# Fitting a helical minibinder to an archaeal DtxR-type protein

The starting design is an 80-residue minibinder that rests three helices against its target, an HTH dtxR-type domain-containing protein from Archaea.

Target sequence, possibly a single domain: MPTAKTEDYLEAMLELEQEKGYIRVKDIADKHGVSSPTVIEMLEKLDARGFIRYEKYGGISLMEKGKRIASEIKHMHELLTEFLRIIGIPQKTAQRDACKIEHHLSPETVEQLTRFVEFMKKNQSAEWLKDIKD

Starting design: SNIDRLVERFLASPDEFDELLDLLGTGLAVLANAAGNFEEYGEVTERFFDRLEARATPAQRRIARRNRRAYRRRSRALRR

The predicted pose of the binder on its target:
């Protein structure tokens, strides 16, 4: 099972790939507030575990295993951020707190947050809510 | 504001009012605990209930106060 640190790195790489079309050590380092040697050490570990392909002259790319993990965490981040914004948490706090929370949500919590967000994005006429009222 | 929009959505959802408040209060307490940020989340939560109760009918206000107390109990329990 990957660590929260591993998940953060993979998520950052997915975001960079989507935003820039490429992944660079310096961009990862900037996102995490760490040195490039620290990033390279992590990249070597991620490569050895099959999450990424890291080649000295070929750059950095996400493998299927790493992309799947990164996508799941990105989804959790977006769900949390949207929920927190709907309830009035400022954007800056919502983004920061989503990063802290996204690695630790139970499936039950995710289900309830998803139901709330979907209801608030749609209208108030959700038939399933009538079935659960007293 | 986002809080004012949320209050309006809750008041416009009379059939779902109690259940939505329970989901919101539960979510806020759980997420505040996970984020280690009870102060800011608590401030937002109390402001939401203040504004909701100010605009609620008597029946809605009774429901809101019950859910507000439940939120406070859950928040206290999690802070330990």
């Amino acid at each position: 099972m990957p660590t929260a640190k591993t998940e953060d790195y993979l998520e950052a790489m997915l975001e960079l790939e989507q935003e820039k079309g490429y992944i660079r050590v310096k961009d990862i380092a900037d996102k995490h507030g760490v040195s490039s040697p620290t990033v390279i050490e992590m990249l070597e570990k991620l490569d050895a575990r099959g999450f990424i392909r890291y080649e000295k002259y070929g750059g950095i790319s996400l493998m299927e295993k790493g992309k799947r993990i990164a996508s799941e965490i990105k989804h959790m981040h977006e769900l949390l951020t949207e929920f927190l914004r709907i309830i009035g948490i400022p954007q800056k706090t919502a983004q920061r707190d989503a990063c802290k929370i996204e690695h630790h949500l139970s499936p039950e919590t995710v289900e309830q947050l998803t139901r709330f967000v979907e209801f608030m994005k749609k209208n108030q006429s959700a038939e399933w809510l009538k079935d659960i009222k007293d | 504001s986002n809080i004012d929009r949320l209050v309006e959505r809750f008041l416009a959802s009379p059939d779902e009012f109690d259940e939505l408040l329970d989901l919101l209060g539960t979510g806020l307490a759980v997420l505040a605990n996970a984020a280690g940020n009870f102060e800011e989340y608590g401030e937002v939560t109390e402001r939401f209930f203040d504004r909701l109760e100010a605009r609620a009918t008597p029946a809605q206000r009774r429901i809101a106060r019950r859910n507000r107390r439940a939120y406070r109990r859950r928040s206290r329990a999690l802070r330990r």

Binder helix 1 lies near target Ile87 and Met120. Helix 2 runs along a largely hydrophobic surface from target Phe119 to Ile101, and the following loop and helix 3 meet target Ile89, Thr93 and Asp97. All structures and binding effects here are model predictions, not experimental findings.

Each design is made from the running best, initially the starting design, and compared with it. Substitutions carry forward only when a design outperforms it. All binder residues discussed are numbered below 50, and all target residues from 80 upward.

## Helices 1 and 2 along the target

Design 1. Binder Ala35 sits against target Asp97 and Ile101. What follows from changing alanine 35 to methionine?

Result: The design underperforms in silico. It has no reliable modelled placement, so crowding by the longer side chain is only a possibility.

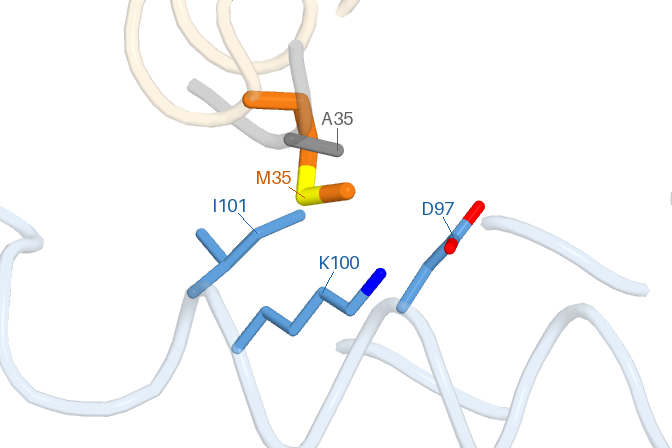
Alanine 35 to methionine, with the old side chain gray, the new one orange, and target Asp97, Lys100 and Ile101 blue. Dashes in these pictures mark polar contacts in a single prediction; only those that persist from model to model count as bonds in the text.

Design 2. Binder Glu16, in helix 2, leans on target Phe119. How does glutamate 16 to asparagine fare?

Result: Computed performance is about the same. Asn16 keeps no consistent contact with the target, suggesting that this touch on Phe119 contributes little.

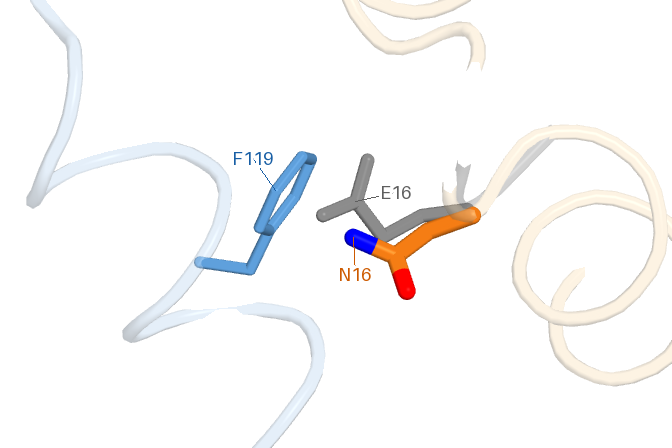
Glutamate 16 to asparagine near target Phe119, with the old binder overlaid on the new pose.

Design 3. In helix 1, Leu6 contacts target Ile86, Ile87 and Met120, while Arg9 also meets Met120. What happens with leucine 6 to methionine plus arginine 9 to tryptophan?

Result: In silico, the pair underperforms the running best. No dependable pose emerges to explain why, and either substitution could be responsible.

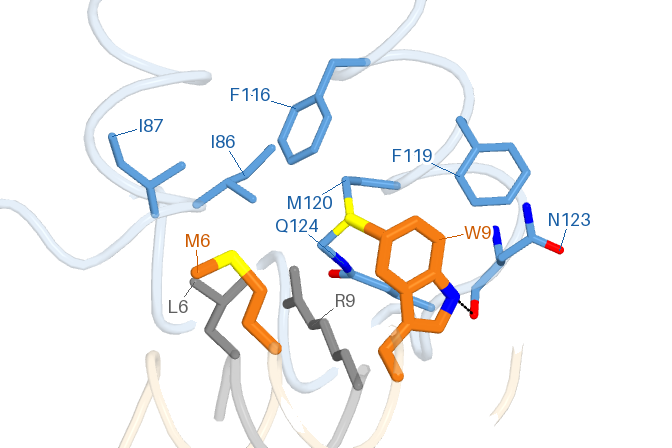
Leucine 6 to methionine and arginine 9 to tryptophan, with target residues including Ile86, Ile87 and Met120.

Design 4. Leu23, in helix 2, lies against target Gln112 and Phe116. Does leucine 23 to isoleucine make a difference?

Result: This design outperforms in silico and becomes the running best. Ile23 touches the same residues, so the contacts alone do not explain the gain. Branching closer to the backbone may suit the surface beside Phe116.

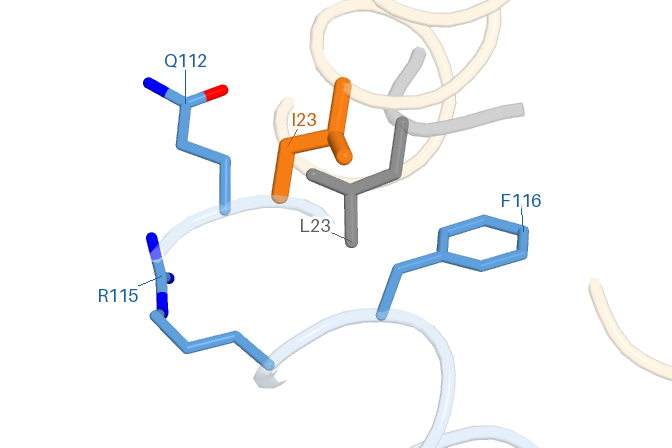
Leucine 23 to isoleucine beside target Gln112, Arg115 and Phe116.

Design 5. In the running best, Glu19 of helix 2 forms a salt bridge with target Arg115. What is the effect of glutamate 19 to alanine?

Result: The alanine version underperforms in silico. Ala19 has no lasting target contact, probably because a methyl group offers neither the charge nor the reach to engage Arg115.

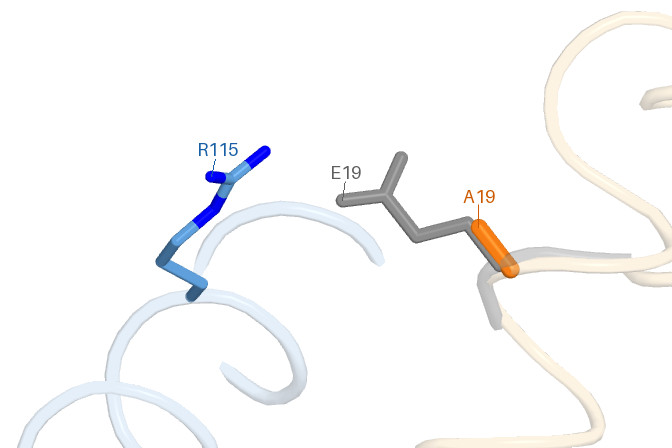
Glutamate 19 to alanine opposite target Arg115.

Design 6. Arg5, in helix 1, rests on target Trp128 and forms a salt bridge with Asp131. Leu20, in helix 2, contacts target Phe116, Phe119 and Met120. How do arginine 5 to tryptophan and leucine 20 to valine fare together?

Result: Together they underperform in silico. Trp5 meets Gln124 and Trp128 but has no salt bridge, and the shorter Val20 keeps both phenylalanines but loses Met120. Either loss could matter.

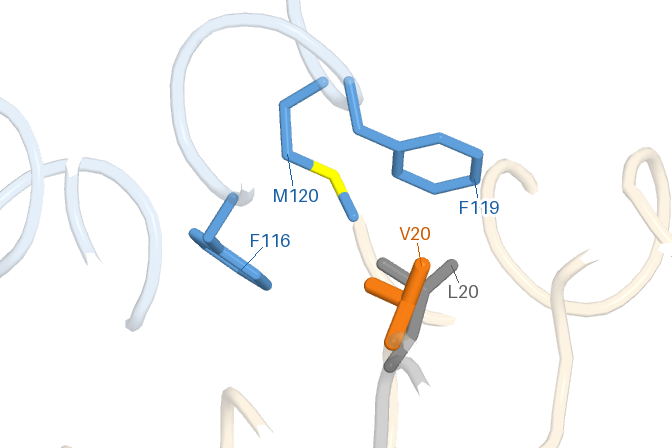
Leucine 20 to valine among target Phe116, Phe119 and Met120.

## Helix 2 and the neighbouring helix 3

Design 7. Ala35 touches target Asp97 and Ile101, and Val44, in helix 3, touches target Ile89. What comes of alanine 35 to leucine with valine 44 to asparagine?

Result: The combination underperforms in silico. Leu35 adds target Lys100, but Asn44 finds no stable partner. Binder Asn2 trades its hydrogen bond to Arg85 for contact with Gly88, Leu28 loses Ile87, and Leu31 loses Leu80. Bulk at 35 may shift the binder, consistent with the earlier methionine, though polarity at 44 could also be the cause.

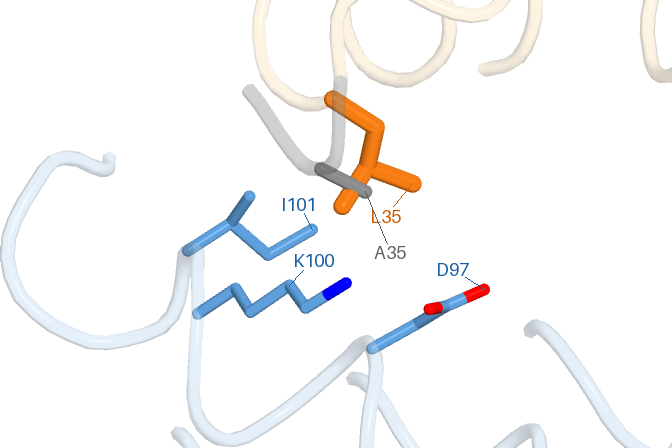
Alanine 35 to leucine beside target Asp97, Lys100 and Ile101.

Design 8. Glu16 contacts target Phe119, and Glu19 pairs with the charge of target Arg115. Where do glutamate 16 to methionine and glutamate 19 to tryptophan leave the design?

Result: It is roughly level with the running best in silico. Met16 keeps Phe119 and Trp19 lies against Arg115, while binder Arg9 gains Asn123 and Leu24 loses Phe116. An aromatic ring against arginine may stand in for the salt bridge as alanine cannot, although Trp19 is not tested alone.

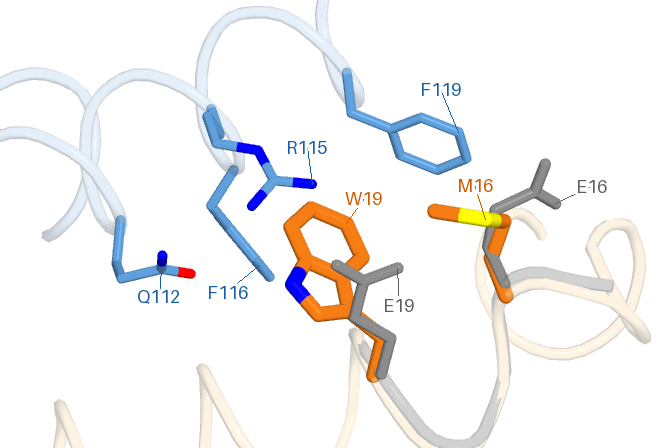
Glutamate 16 to methionine and glutamate 19 to tryptophan, with target Gln112, Arg115, Phe116 and Phe119.

Design 9. Leu31, in helix 2, nestles among target Leu80, Phe83 and Ile101. What does leucine 31 to isoleucine do?

Result: Little changes in predicted performance. Ile31 adds target Leu84 and binder Asn2 gains a hydrogen bond to Trp128, while Ala35 loses Ile101. This hydrophobic patch seems to accept either isomer.

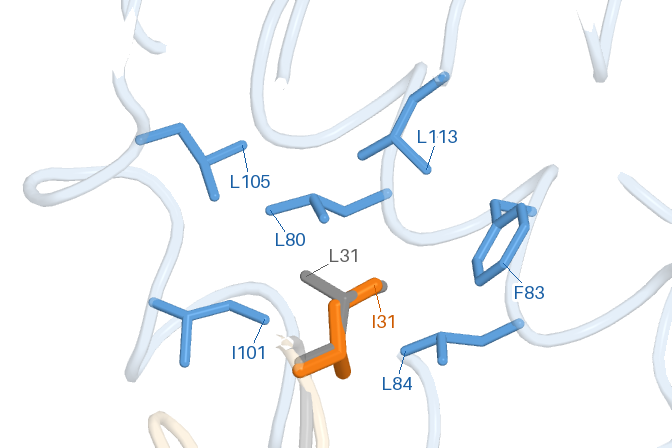
Leucine 31 to isoleucine, with target residues including Leu80, Phe83, Leu84 and Ile101.

## The binder loop and helix 1

Design 10. Asn37, in the loop between helices 2 and 3, only grazes target Thr93 and Asp97 in the running best. How does asparagine 37 to methionine compare?

Result: It underperforms by a wide margin in silico, and the binder cannot be placed with confidence. Such light contacts do not explain so large a drop, but the loop may need a compact polar residue.

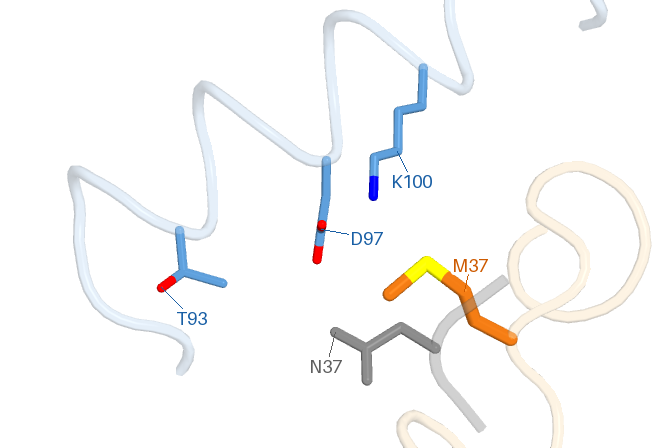
Asparagine 37 to methionine near target Thr93, Asp97 and Lys100.

Design 11. Binder Leu6 rests against target Ile87 and Met120. What is the outcome of leucine 6 to arginine?

Result: The design greatly underperforms in silico. Its pose is uncertain, but a plausible cause is the cost of drawing a charged group out of water and against hydrophobic side chains.

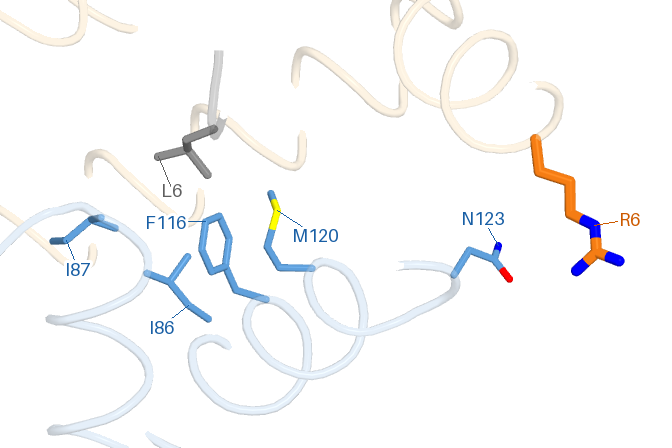
Leucine 6 to arginine, overlaid on the earlier design's pose, near target Ile86, Ile87, Phe116 and Met120.

Design 12. Binder Asn37 brushes target Thr93 and Asp97. What happens on changing asparagine 37 to glutamate?

Result: This version underperforms in silico. Glu37 forms a salt bridge with target Lys100 but sits near the negative Asp97. Binder Ala35 loses Asp97 and Val44 loses Ile89, while Asn2 gains Gly88. Repulsion may outweigh the new pairing and, as with methionine, extra length may not suit the loop.

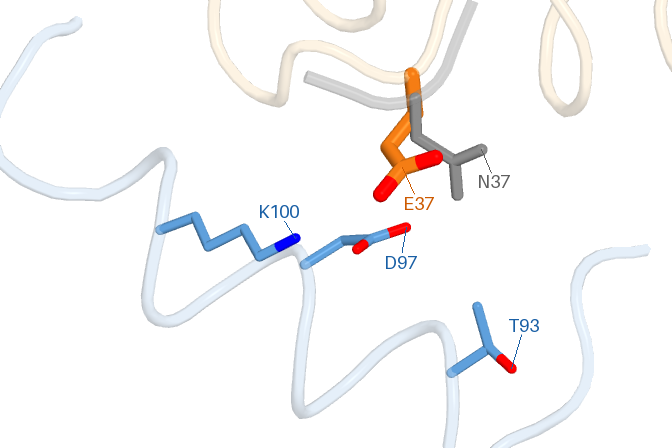
Asparagine 37 to glutamate with target Thr93, Asp97 and Lys100.

## Across the target's hydrophobic face

Design 13. Ala34, late in helix 2, contacts target Ile101. How does alanine 34 to leucine fare?

Result: It outperforms in silico, so Leu34 joins Ile23 in the running best. The leucine keeps Ile101 and reaches target His104, probably covering surface that alanine leaves exposed. Position 34 appears to have room that its neighbour 35 lacks.

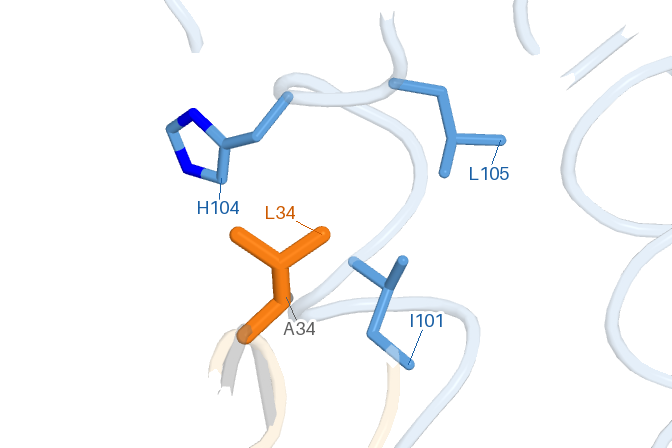
Alanine 34 to leucine beside target Ile101, His104 and Leu105.

Design 14. Leu24, in helix 2, spans target Ile87 and Phe116. What follows from leucine 24 to glycine?

Result: The glycine design underperforms in silico. Gly24 scarcely reaches target Phe83 and Phe116, and binder Leu20 loses Phe116, although Arg9 gains Phe119 and Val44 gains Gly88. Removing the side chain likely leaves a gap, and glycine may also loosen the helix.

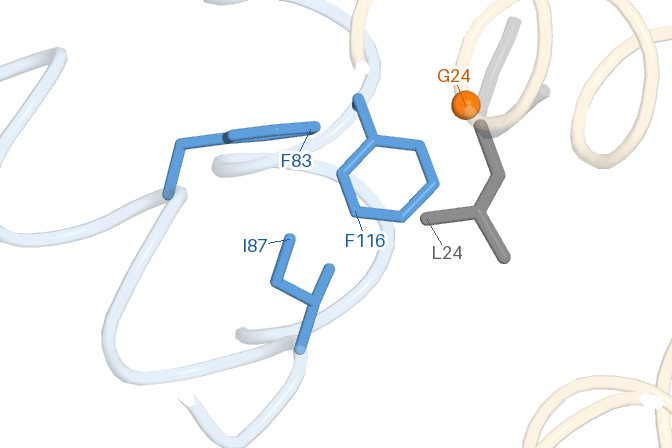
Leucine 24 to glycine facing target Phe83, Ile87 and Phe116.

Design 15. Asn2, in helix 1, hydrogen-bonds to the backbone of target Arg85 and touches Ile132. Binder Leu20 meets target Phe116, Phe119 and Met120. What do asparagine 2 to aspartate and leucine 20 to asparagine do together?

Result: In silico, they underperform severely. Asp2 only skims Arg85 and Ile86, and Asn20 hardly meets Phe119. Binder Phe10 loses Met120, Glu16 loses Phe119 and Glu19 loses its salt bridge, while Arg9 and Phe10 gain Phe119 and Val44 gains Gly88. Aspartate's side chain lacks asparagine's hydrogen-bond donor, and asparagine poorly matches a nonpolar patch, so either substitution may contribute.

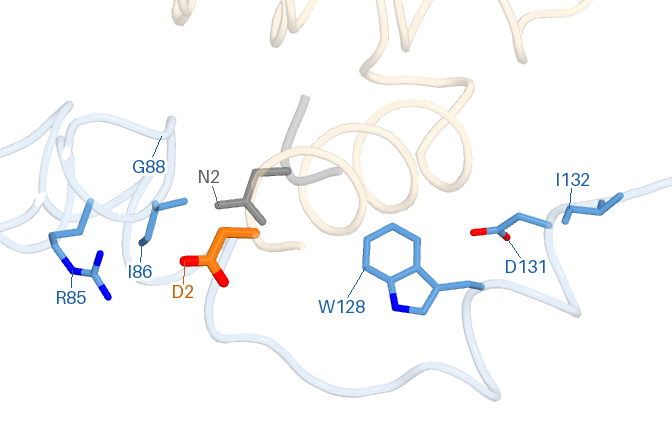
Asparagine 2 to aspartate, with target residues including Arg85, Ile86, Asp131 and Ile132.

## Helix 3 at target Asp97

Design 16. Binder Tyr41 lies against target Leu84, Ile89 and Asp97, and hydrogen-bonds to that aspartate. What is the effect of tyrosine 41 to isoleucine?

Result: The design underperforms heavily in silico. Ile41 makes only faint contact with these partners, and the hydrogen bond is gone. Binder Leu20 loses Met120 and Leu24 loses Ile87, while Leu28 gains Phe83 and Asn37 gains Asp97. Tyrosine probably suits this mixed site by offering both a long nonpolar surface and a polar tip.

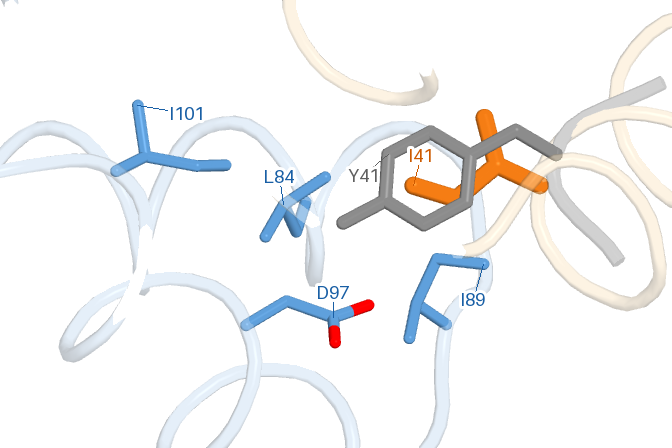
Tyrosine 41 to isoleucine among target Leu84, Ile89, Asp97 and Ile101.

Design 17. Binder Glu19 pairs with target Arg115, while Tyr41 engages target Leu84, Ile89 and Asp97. How does glutamate 19 to alanine with tyrosine 41 to leucine compare?

Result: This pair greatly underperforms in silico and yields no trustworthy pose. Ala19 is unfavourable alone in an earlier design, and leucine, like isoleucine, lacks tyrosine's reach and hydroxyl, so both may play a part.

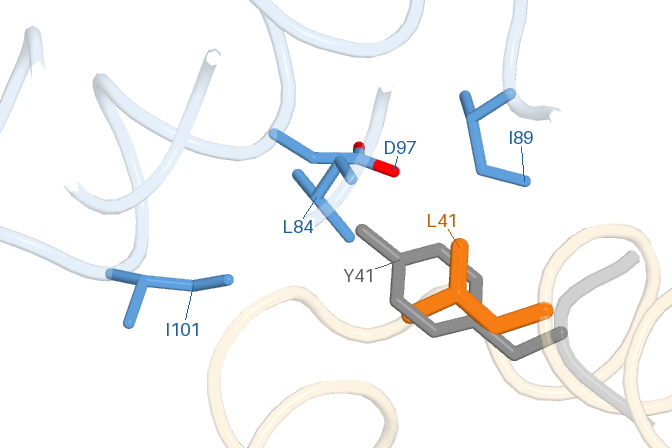
Tyrosine 41 to leucine with target Leu84, Ile89, Asp97 and Ile101.

## Helix 1 and the middle of helix 2

Design 18. Phe10, in helix 1, contacts target Phe116 and Met120, and Leu28, in helix 2, contacts target Ile87. What comes of phenylalanine 10 to leucine plus leucine 28 to methionine?

Result: The design outperforms in silico, and both substitutions enter the running best. Leu10 has no persistent target contact, whereas Met28 spreads across Phe83, Ile87 and Ile89. Binder Arg9 gains a hydrogen bond to the Lys122 backbone and Val44 adds Ile87 and Gly88, while Leu20 loses Met120 and Leu34 loses His104. Flexible methionine may fill its site better, or the smaller Leu10 may let the binder settle differently; neither is tested alone.

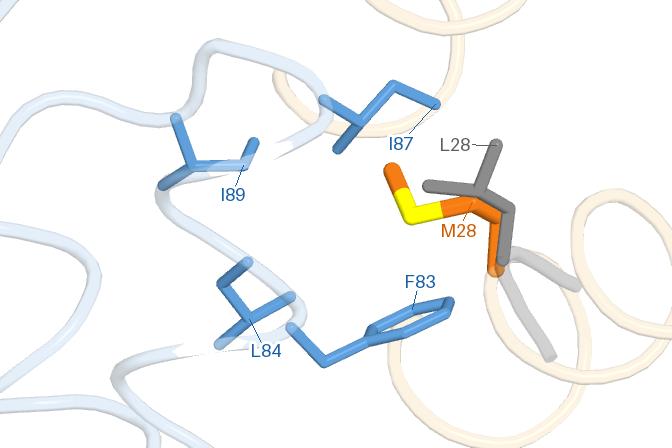
Leucine 28 to methionine beside target Phe83, Leu84, Ile87 and Ile89.

Design 19. Thr26, in helix 2, lightly touches target Gln112. What does threonine 26 to serine do?

Result: The two designs perform about equally in silico. Ser26 touches Gln112 just as lightly, and binder Leu34 regains His104. Threonine's extra methyl group seems to matter little.

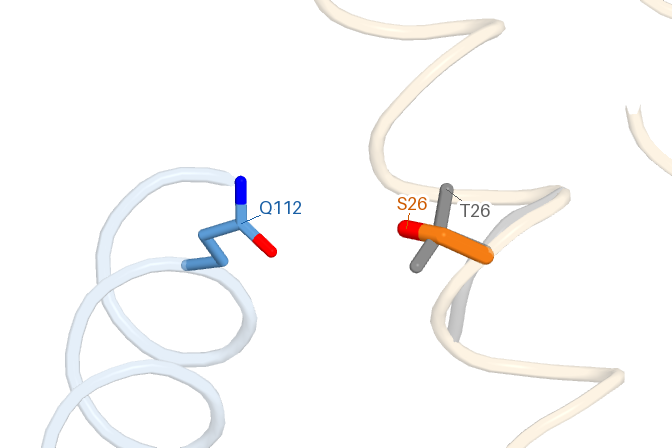
Threonine 26 to serine near target Gln112.

## The whole interface

The overall best is design 18, which far outperforms the starting design in silico and has a confidently predicted interface. It carries phenylalanine 10 to leucine, leucine 23 to isoleucine, leucine 28 to methionine and alanine 34 to leucine.

Final design: SNIDRLVERLLASPDEFDELLDILGTGMAVLANLAGNFEEYGEVTERFFDRLEARATPAQRRIARRNRRAYRRRSRALRR

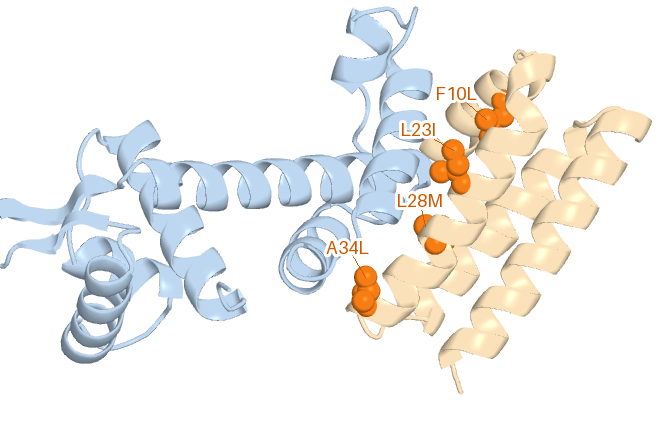
The final complex, with the target pale blue, the binder pale orange and side chains that differ from the start as orange spheres.

The predictions favor a hydrophobic stripe along binder helix 2. Leu20, Ile23 and Leu24 gather around target Phe116, Met28 covers Phe83, Ile87 and Ile89, and Leu31 and Leu34 meet Ile101. Binder Leu6 and Val44 extend this nonpolar surface from the other helices.

Around the stripe, they favor specific partners: Tyr41 and a compact, neutral Asn37 at target Asp97, and a side chain at 19 that reaches target Arg115, as glutamate does. A hydrogen-bond donor at position 2 for the Arg85 backbone may help, though it is never tested alone. Asparagine at 16, serine at 26 and isoleucine at 31 are tolerated.

The predictions argue against charge at position 6, alanine at 19, glycine at 24, bulk at 35, longer or acidic residues at 37, and aliphatic replacements for Tyr41. Smaller or polar residues at 20, and a polar one at 44, also look best avoided, although that evidence comes only from paired substitutions.